# Reshaping a nanobody against a DjlA N-terminal domain protein

The target, a co-chaperone DjlA N-terminal domain-containing protein from Synechococcales: MDSPTAFVAVALAAVSWDGVLTRAGSRALRHSLDYRVPFNQMGDAAMIQLFDRLLADLRSDGAPILMARAALQLDPHERRTAFAVAAEIMRSDGPLVAQEQQILADLAAQLEIETSESARILEVMDILHAELVCSPVAA

The starting binder, a 115-residue nanobody: QVQLQESGGGLVQAGGSLRLSCAASGSISSGNTLTWYRQAPGKQREWVATMFEGVFEMYASSVEGRFTLSRDNAKNTVYLQMNSLKPEDTAVYYCNLREGDTEYWGQGTQVTVSS

Predicted starting complex, target first:
């Protein structure tokens, strides 16, 4: 598979890791592609064929095998981006829970991302998603 | 063999709603992909929405937020709920079912949105 296909494969495998692909996860994944080269330059037919192929591979091989195979096709920069996008999609319904943190730890290992680097990426995402509230006045 | 039948088209005023149905007869696998296309007179066929394996949904940007896919497994039917219809949504709507290398087409249903 080429590197754009591998990028989508990592994201798809991550968000379907527990075997359930939700409407929210599907929309978040599609949104992550709408403004990203080369996907924003692909026609609808090519995008449909891409998802047809990847969903068939996911069904036949499962998420861990698909993710491992896709990681081989990504350079270090693309691997970090794919990790960050997967984490963003998993946060779409709130802060990461323990199961999601473990999935992302497994993904980082398969993408050969150092633990300190993956932790930094997740920290920046926590900062990005912080809710803005008024601080109470100290008593 | 699978046969597809679209229904639910008609004439509606702008801002209105319609629900299209694509009913499949025969045996279909769980690994299917159902797509809605539309074609206005003198224009090329345009992708509208796709439901992969009954769970993954994608929408064309022109209809996202207005159109929603759903399905009824007991009736072997996929629905396209079309809200906030605009005159540019006027077209013949076709459903397409893909199972592996095999592709099936319905005959189409006319949707006309008056201004």
């Amino acid at each position: 598979m080429d590197s754009p296909t591998a990028f989508v494969a990592v994201a798809l495998a991550a968000v379907s890791w527990d075997g359930v692909l939700t409407r929210a996860g599907s929309r978040a994944l599609r949104h992550s592609l709408d403004y990203r080269v080369p996907f924003n330059q692909m026609g609808d037919a090519a995008m449909i064929q891409l998802f047809d192929r990847l969903l068939a591979d996911l069904r036949s091989d499962g998420a861990p095998i698909l993710m491992a195979r896709a990681a081989l096709q990504l350079d270090p920069h693309e691997r970090r981006t794919a990790f960050a996008v997967a984490a963003e999609i998993m946060r779409s319904d709130g802060p990461l829970v323990a199961q999601e943190q473990q999935i992302l730890a497994d993904l980082a290992a398969q993408l050969e991302i150092e633990t300190s680097e993956s932790a930094r990426i997740l920290e920046v995402m926590d900062i990005l998603h912080a809710e803005l509230v008024c601080s109470p006045v100290a008593a | 063999q699978v046969q597809l039948q679209e229904s639910g088209g008609g004439l509606v005023q702008a801002g209105g709603s319609l629900r299209l149905s694509c009913a499949a007869s025969g045996s279909i696998s769980s690994g299917n992909t159902l797509t809605w296309y539309r074609q206005a007179p003198g224009k090329q066929r345009e992708w509208v929405a796709t439901m992969f394996e009954g769970v993954f949904e994608m929408y064309a940007s022109s209809v996202e937020g207005r159109f929603t896919l759903s399905r009824d497994n007991a009736k072997n039917t996929v629905y396209l709920q079309m809200n906030s219809l605009k005159p540019e949504d006027t077209a013949v709507y076709y459903c397409n079912l893909r199972e592996g290398d095999t592709e099936y087409w319905g005959q189409g249903t006319q949707v006309t949105v008056s201004s």

The site was mostly helical, with the target's greasy Leu21, Met47, Ile48, Phe51 and Leu55 set among its charged Arg23, Arg30, Asp52 and Arg59. The nanobody met it mainly through CDR2. Numbering runs sequentially along each chain, with no antibody scheme. All structures and effects on binding here were computed, not measured. Each candidate was compared with the template, meaning the best design up to that point.

Candidate 1. Under Glu53Trp+Val55Ile+Tyr59Leu, all in CDR2, predicted affinity held about steady. Trp53 gave up a salt bridge to target Arg59, but lay against that residue and the target's Leu55 and Ala56, and hydrogen-bonded to target Asp52. Ile55 stayed peripheral, Leu59 made a backbone hydrogen bond to target Arg30, and binder Arg98 lost its bridge to target Asp52. Gains and losses may have cancelled, and the template stayed.

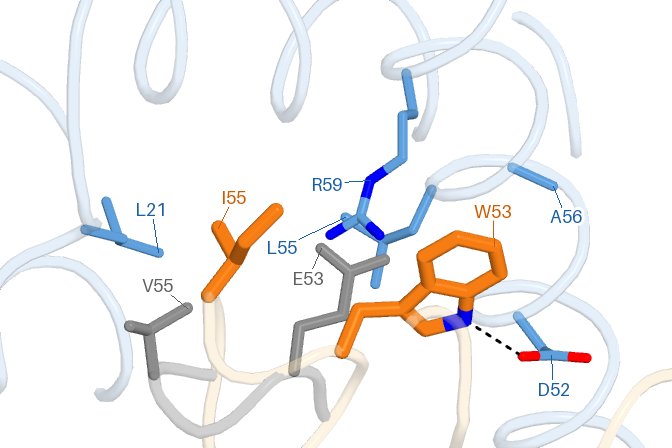
Glu53Trp and Val55Ile near target Asp52, Leu55 and Arg59, with old side chains gray, new ones orange and target residues blue. Throughout, dashed lines are the polar contacts of just the one model drawn; some don't hold up in repeat predictions, and the text doesn't count them.

Candidate 2. According to the prediction, Glu53Asp+Phe56Ile+Met58Trp made the binder better at holding the target. Asp53 kept the bridge to target Arg59. Ile56 left the target's Ser26 and Leu29 for its Leu21 and Leu55, while still touching its Phe51. Trp58 met the same target residues as methionine had (Arg30, Met47 and Phe51), but a broad, rigid ring may have covered them more fully. All three substitutions entered the template.

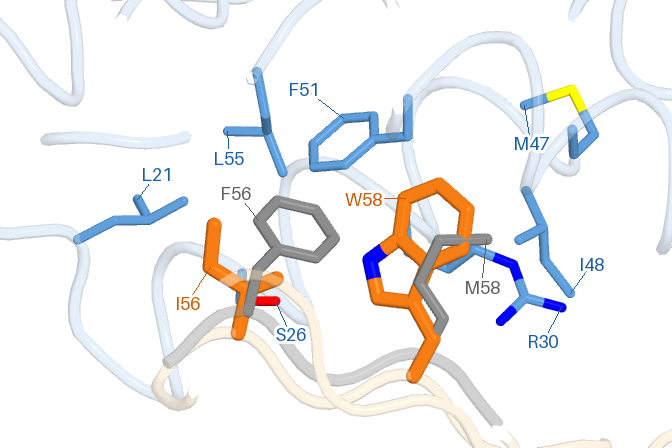
Phe56Ile and Met58Trp beside target Leu21, Arg30, Met47, Phe51 and Leu55.

Candidate 3. Per the model, Asp53Phe+Val55Ile+Trp58Met probably lowered affinity sharply. The variant could not be placed reliably, so its contacts were unknown. It removed both the acid paired with target Arg59 and the ring over target Phe51, and no single substitution could be blamed.

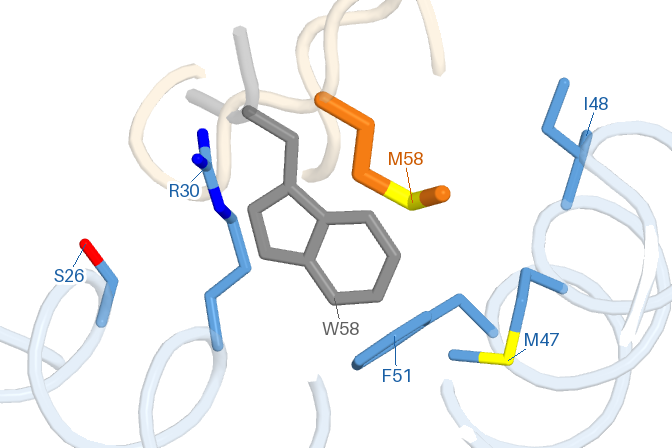
Trp58Met with target Arg30, Met47 and Phe51.

Candidate 4. Given Val55Gly+Ile56Leu+Trp58Met, the binder was expected to bind about as well as the template, which was retained. Gly55 only grazed target Ser26, and Leu56 kept the target's Leu21 and Phe51 while trading its Leu55 for its Ser26. Met58 held target Arg30 and Phe51 but not Met47. Methionine could evidently serve at 58 in some combinations.

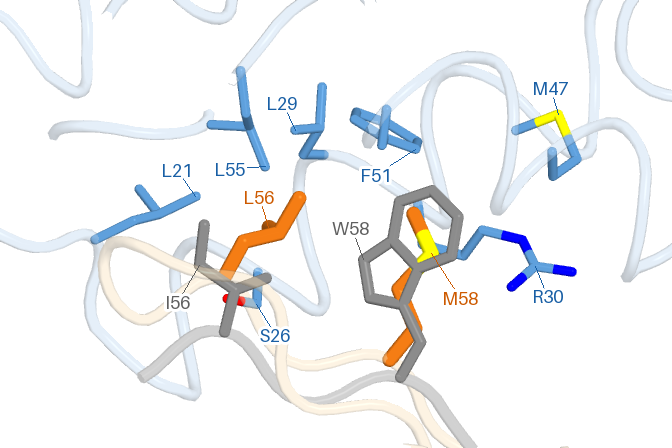
Ile56Leu and Trp58Met among target Leu21, Ser26, Arg30, Met47 and Phe51.

Candidate 5. Computed against the template, Asp53Lys+Glu57Asp+Trp58Phe was strongly negative for binding. No dependable complex emerged. Lysine put a positive charge where an acid had paired with target Arg59, aspartate shortened the side chain that had reached target Arg23, and phenylalanine offered a smaller ring. Any of these could have contributed.

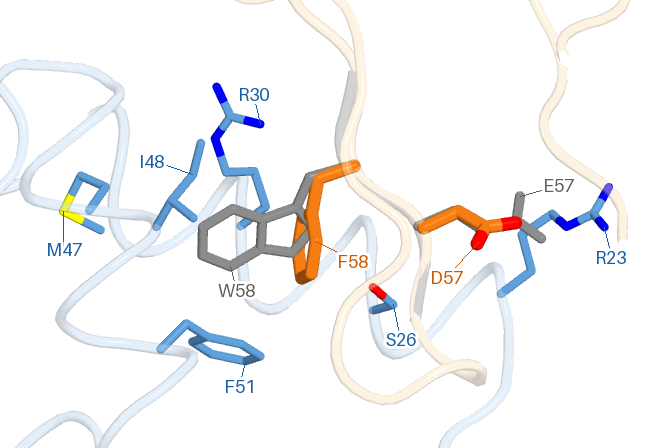
Trp58Phe and Glu57Asp laid onto the template's pose, near target Arg23, Arg30 and Phe51.

Candidate 6. After Thr50Gly+Phe52Leu+Ile56Ser+Glu57Leu, predicted affinity was much lower. The model found no convincing placement. In the template, binder Phe52 had rested on the target's Ile48, Phe51 and Leu55, with binder Ile56 sharing the last two. Shrinking one and making the other polar plausibly thinned this hydrophobic core, while Leu57 could not form a salt bridge to target Arg23.

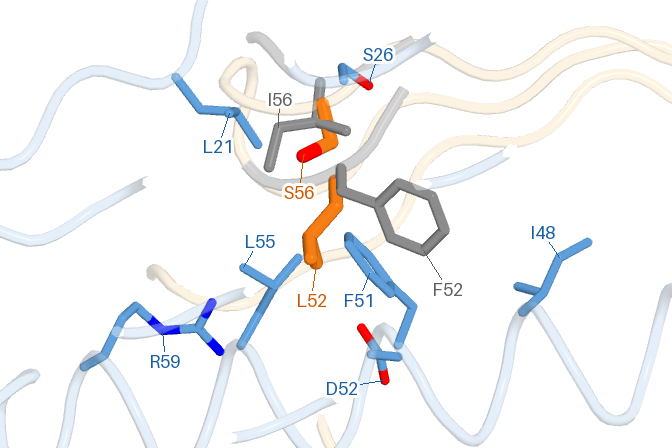
Phe52Leu and Ile56Ser laid onto the template's pose, facing target Leu21, Ile48, Phe51 and Leu55.

Candidate 7. Under Gly31Leu+Phe52Arg+Trp58Leu, modelled affinity fell steeply. The binding geometry was uncertain. Arginine brought a charge, which is costly to bury, to the position facing the target's greasy patch, and leucine removed a second aromatic ring. In CDR1, Leu31 added bulk where glycine's backbone had hydrogen-bonded to target Arg59.

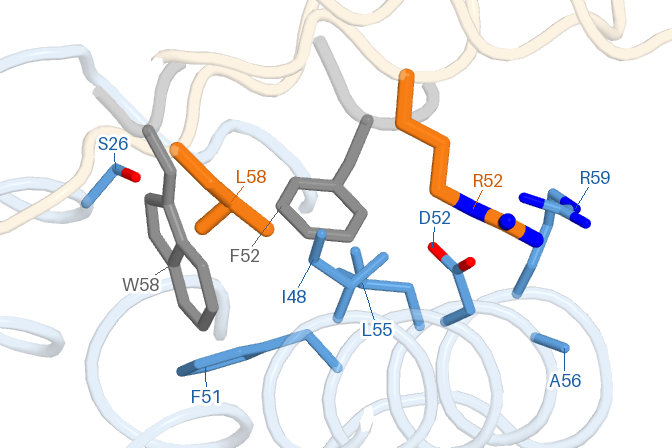
Phe52Arg and Trp58Leu with target Ile48, Phe51, Asp52 and Leu55.

Candidate 8. According to the prediction, Thr33Leu+Ile56Leu+Glu57Ile made the binder far worse at holding the target. It settled in a different orientation, with Leu56 against target Arg30 and Phe51. Leu33 touched target Asp52 and Leu55 but lacked threonine's hydrogen bond to the acid, and Ile57 found no lasting partner in place of target Arg23. Since Leu56 had been tolerated in candidate 4, the lost polar links were the likelier cause.

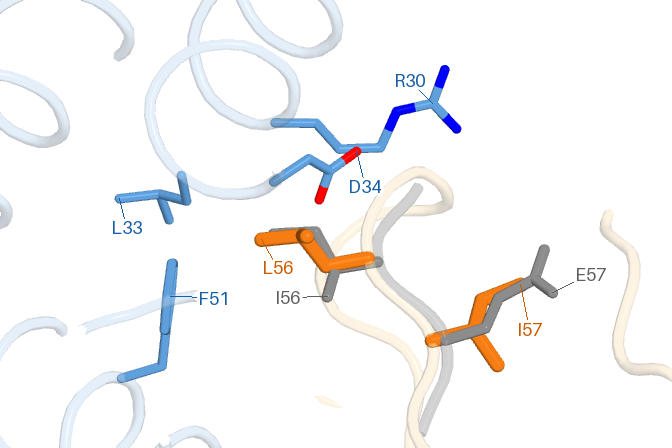
Ile56Leu and Glu57Ile near target Arg30, Leu33, Asp34 and Phe51, with the old binder laid onto the new pose.

Candidate 9. Per the model, Gly31Asn+Thr50Arg+Phe52Leu+Arg98Lys probably cut affinity severely. There was no trustworthy structure to inspect. A long, charged arginine replaced the small threonine that had brushed target Ile48, and binder position 52 again lost its ring. Poor fit against the hydrophobic patch was a reasonable guess, though the CDR1 and CDR3 changes could also have mattered.

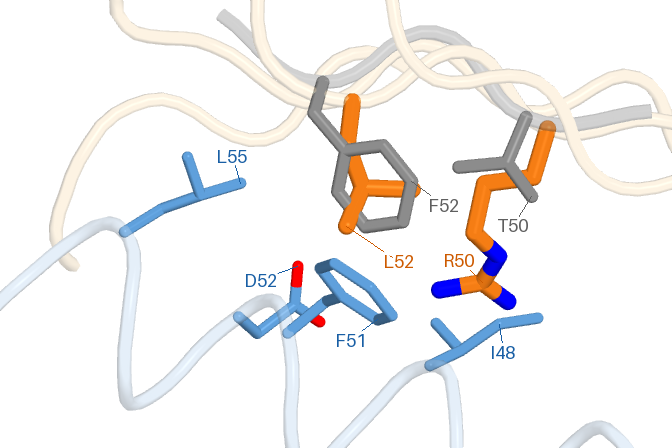
Phe52Leu and Thr50Arg opposite target Ile48, Phe51 and Leu55.

Candidate 10. Given Thr50Glu+Trp58Val+Tyr59Ala, the binder was expected to bind much worse. Its position on the target was unresolved. Glutamate brought charge near the nonpolar target Ile48, and valine was probably too short to span the target's Arg30, Met47 and Phe51. Binder Tyr59 had bonded to target Arg30 through backbone, so alanine's effect was harder to judge.

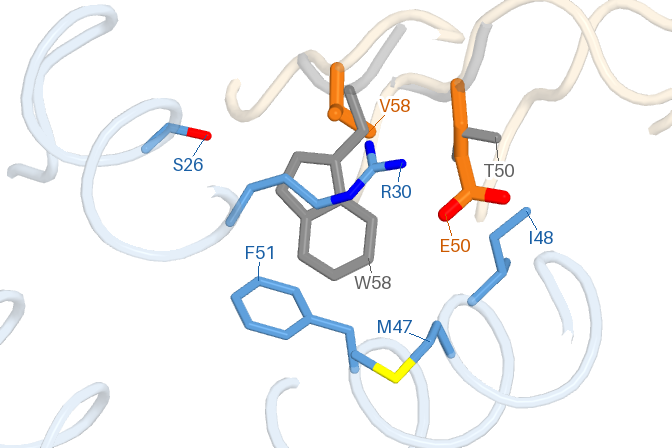
Trp58Val and Thr50Glu laid onto the template's pose, by target Arg30, Met47, Ile48 and Phe51.

Candidate 11. Computed against the template, Thr33Ser+Val55Gly+Ile56Leu+Glu103Gln was positive for binding. Ser33 preserved the hydrogen bond to target Asp52, and Leu56 touched target Ser26 and Phe51, letting go of the target's Leu21 and Leu55. Neither Gly55 nor CDR3's Gln103 made a lasting contact. Binder Thr50 took over target Ile48 from binder Trp47. These contacts did not clearly explain the gain, but all four substitutions were carried forward.

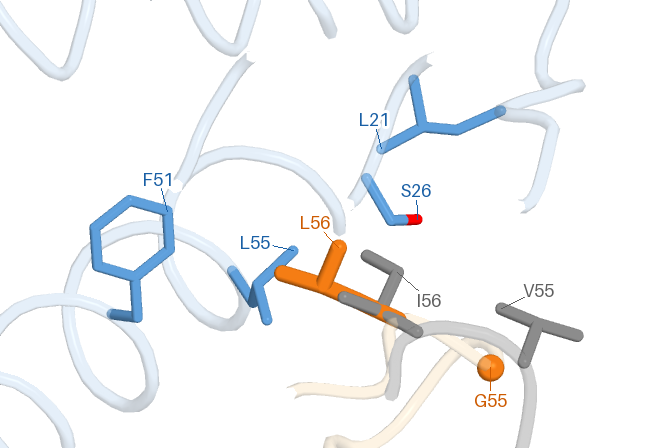
Ile56Leu and Val55Gly near target Leu21, Ser26, Phe51 and Leu55.

Candidate 12. After Leu34Met+Asp53Glu+Trp58Met, predicted affinity was about the same. Met34 stayed off the interface, while the longer Glu53 kept the bridge to target Arg59 and also reached target Leu55. Met58 missed target Met47, as in candidate 4. Small gains may have offset small losses, and the template stood.

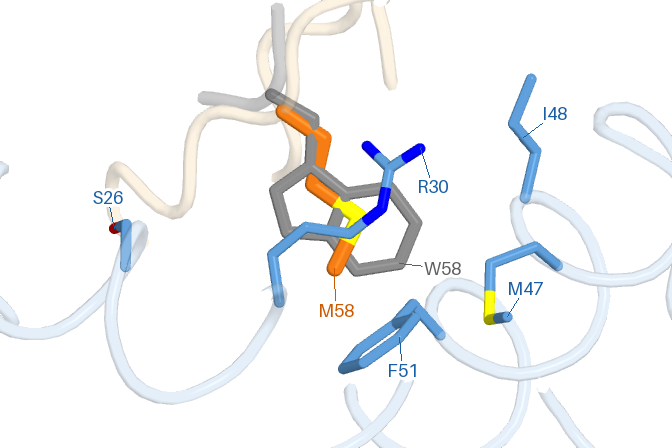
Trp58Met alongside target Arg30, Met47, Ile48 and Phe51.

Candidate 13. Under Asp53Ile+Gly54Leu+Glu99Arg, predicted affinity went up. Ile53 exchanged its position's salt bridge for close contact with target Leu55 and Arg59. Leu54 reached the target's Leu55, Leu58 and Arg59, where glycine had made no steady contact. Arginine's stem is nonpolar, so these side chains plausibly extended the hydrophobic interface. Binder Leu56 and Trp58 also gained contacts, although binder Glu57 lost its bridge to target Arg23 and CDR3's Arg99 had no regular partner. The trio joined the template.

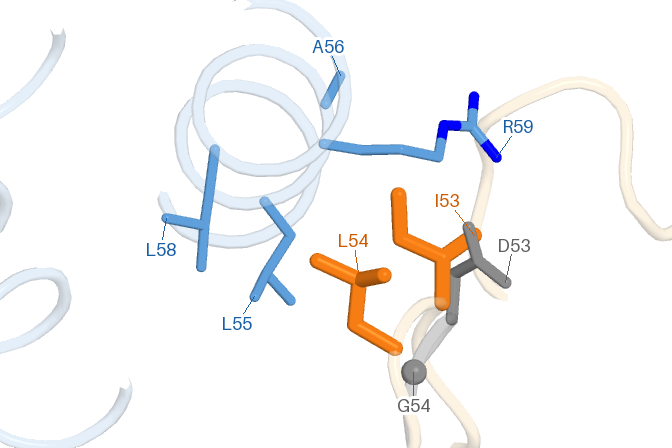
Asp53Ile and Gly54Leu against target Leu55, Ala56, Leu58 and Arg59.

Candidate 14. According to the prediction, Gly31Ile+Asn32Arg+Trp58Met made the binder far worse at holding the target. Ile31 found no partner, and Arg32 leaned on target Asp52 and Ala56. Met58 lost target Met47 and Ile48, while binder Thr50 also left target Ile48. Binder Glu57 regained target Arg23, but binder Glu64 lost its bridge to target Arg27. Reduced coverage of the hydrophobic patch may have been part of the cost.

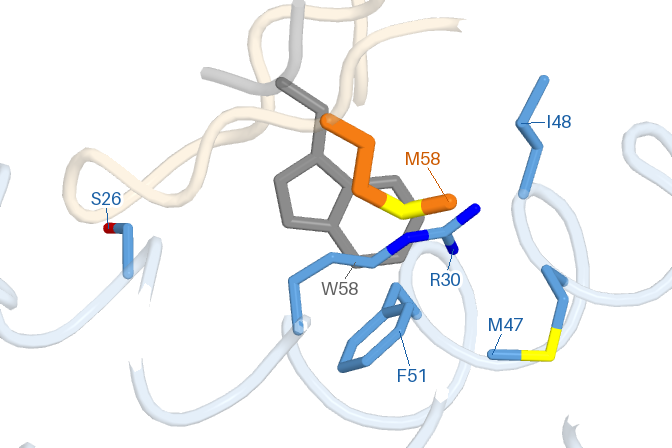
Trp58Met facing target Arg30, Met47, Ile48 and Phe51.

Candidate 15. Per the model, Thr50Leu+Leu54Tyr+Trp58Val probably lowered affinity a great deal. The complex could not be modelled with confidence. Larger side chains may have crowded target Ile48 and the surface around target Leu55 and Leu58, while valine removed most of tryptophan's bulk. The three effects could not be separated.

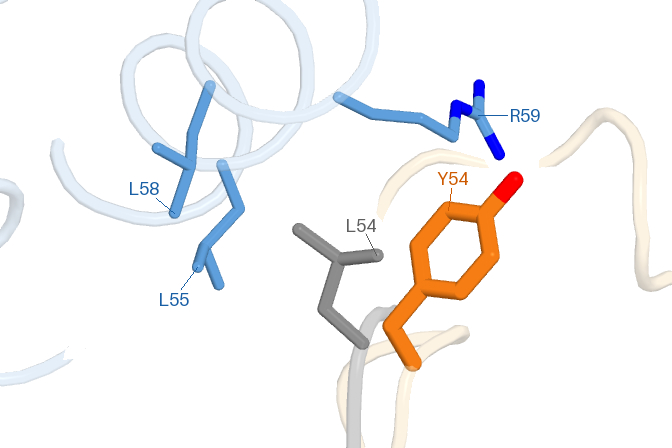
Leu54Tyr laid onto the template's pose, by target Leu55, Leu58 and Arg59.

Candidate 16. Given Asn32Arg+Ile53Asp+Trp58Met, the binder was expected to bind worse. Asp53 restored the bridge to target Arg59, but Arg32 sat near that same positive charge and may have repelled it. Met58 again reached only target Arg30 and Phe51, and binder Thr50, Leu54 and Leu56 each shed a contact. The recovered salt bridge apparently did not make up for these changes.

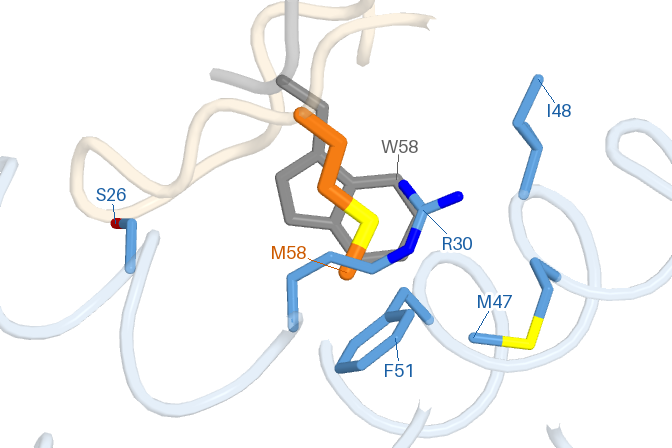
Trp58Met next to target Arg30, Met47, Ile48 and Phe51.

Candidate 17. Computed against the template, Leu54His+Trp58Tyr+Arg98Tyr was strongly negative for binding. No reliable arrangement was found. Histidine was more polar than the leucine that had lain against target Leu55 and Leu58, and Tyr58 was smaller than tryptophan. In CDR3, Tyr98 could not reproduce arginine's salt bridge to target Asp52. Each was a plausible cost.

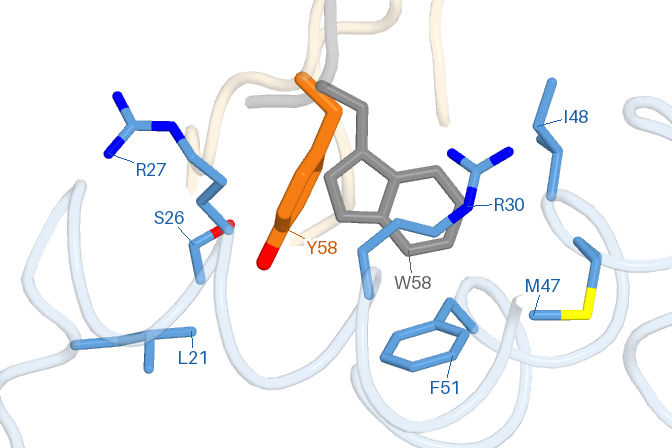
Trp58Tyr laid onto the template's pose, near target Arg30, Met47, Ile48 and Phe51.

Candidate 13 was the best design overall, with a confidently modelled interface and far better predicted binding than the start. It carried Thr33Ser+Glu53Ile+Gly54Leu+Val55Gly+Phe56Leu+Met58Trp+Glu99Arg+Glu103Gln.

Its sequence: QVQLQESGGGLVQAGGSLRLSCAASGSISSGNSLTWYRQAPGKQREWVATMFILGLEWYASSVEGRFTLSRDNAKNTVYLQMNSLKPEDTAVYYCNLRRGDTQYWGQGTQVTVSS

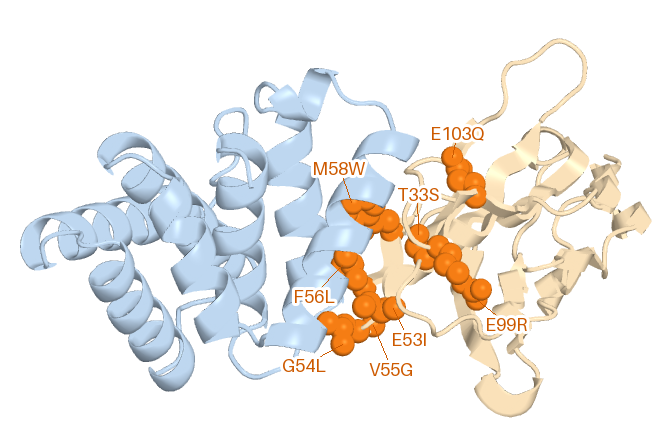
The whole final complex, with the target pale blue, the binder pale orange and side chains that differ from the start as orange spheres.

Substitutions always came in groups, so preferences at single positions remain inferences. The predictions favored a hydrophobic CDR2, with binder Phe52 over the target's Ile48, Phe51 and Leu55, and binder Trp58 across its Arg30, Met47, Ile48 and Phe51. Methionine at 58 was sometimes tolerated. They also favored aliphatic side chains at binder positions 53, 54 and 56, covering the target from Leu21 and Phe51 to Leu58 and Arg59, although an acid at 53 was workable. Around this core, they favored a small hydroxyl side chain at binder 33 and arginine at binder 98, both facing target Asp52, with binder Glu64 pairing with target Arg27.

The predictions argued against replacing binder Phe52 or Thr50, putting valine, leucine or a smaller ring at binder 58, and adding positive charge at binder 32 or 53, near target Arg59. Every candidate that replaced binder Glu57 also fared poorly, even though the final design lacked its salt bridge.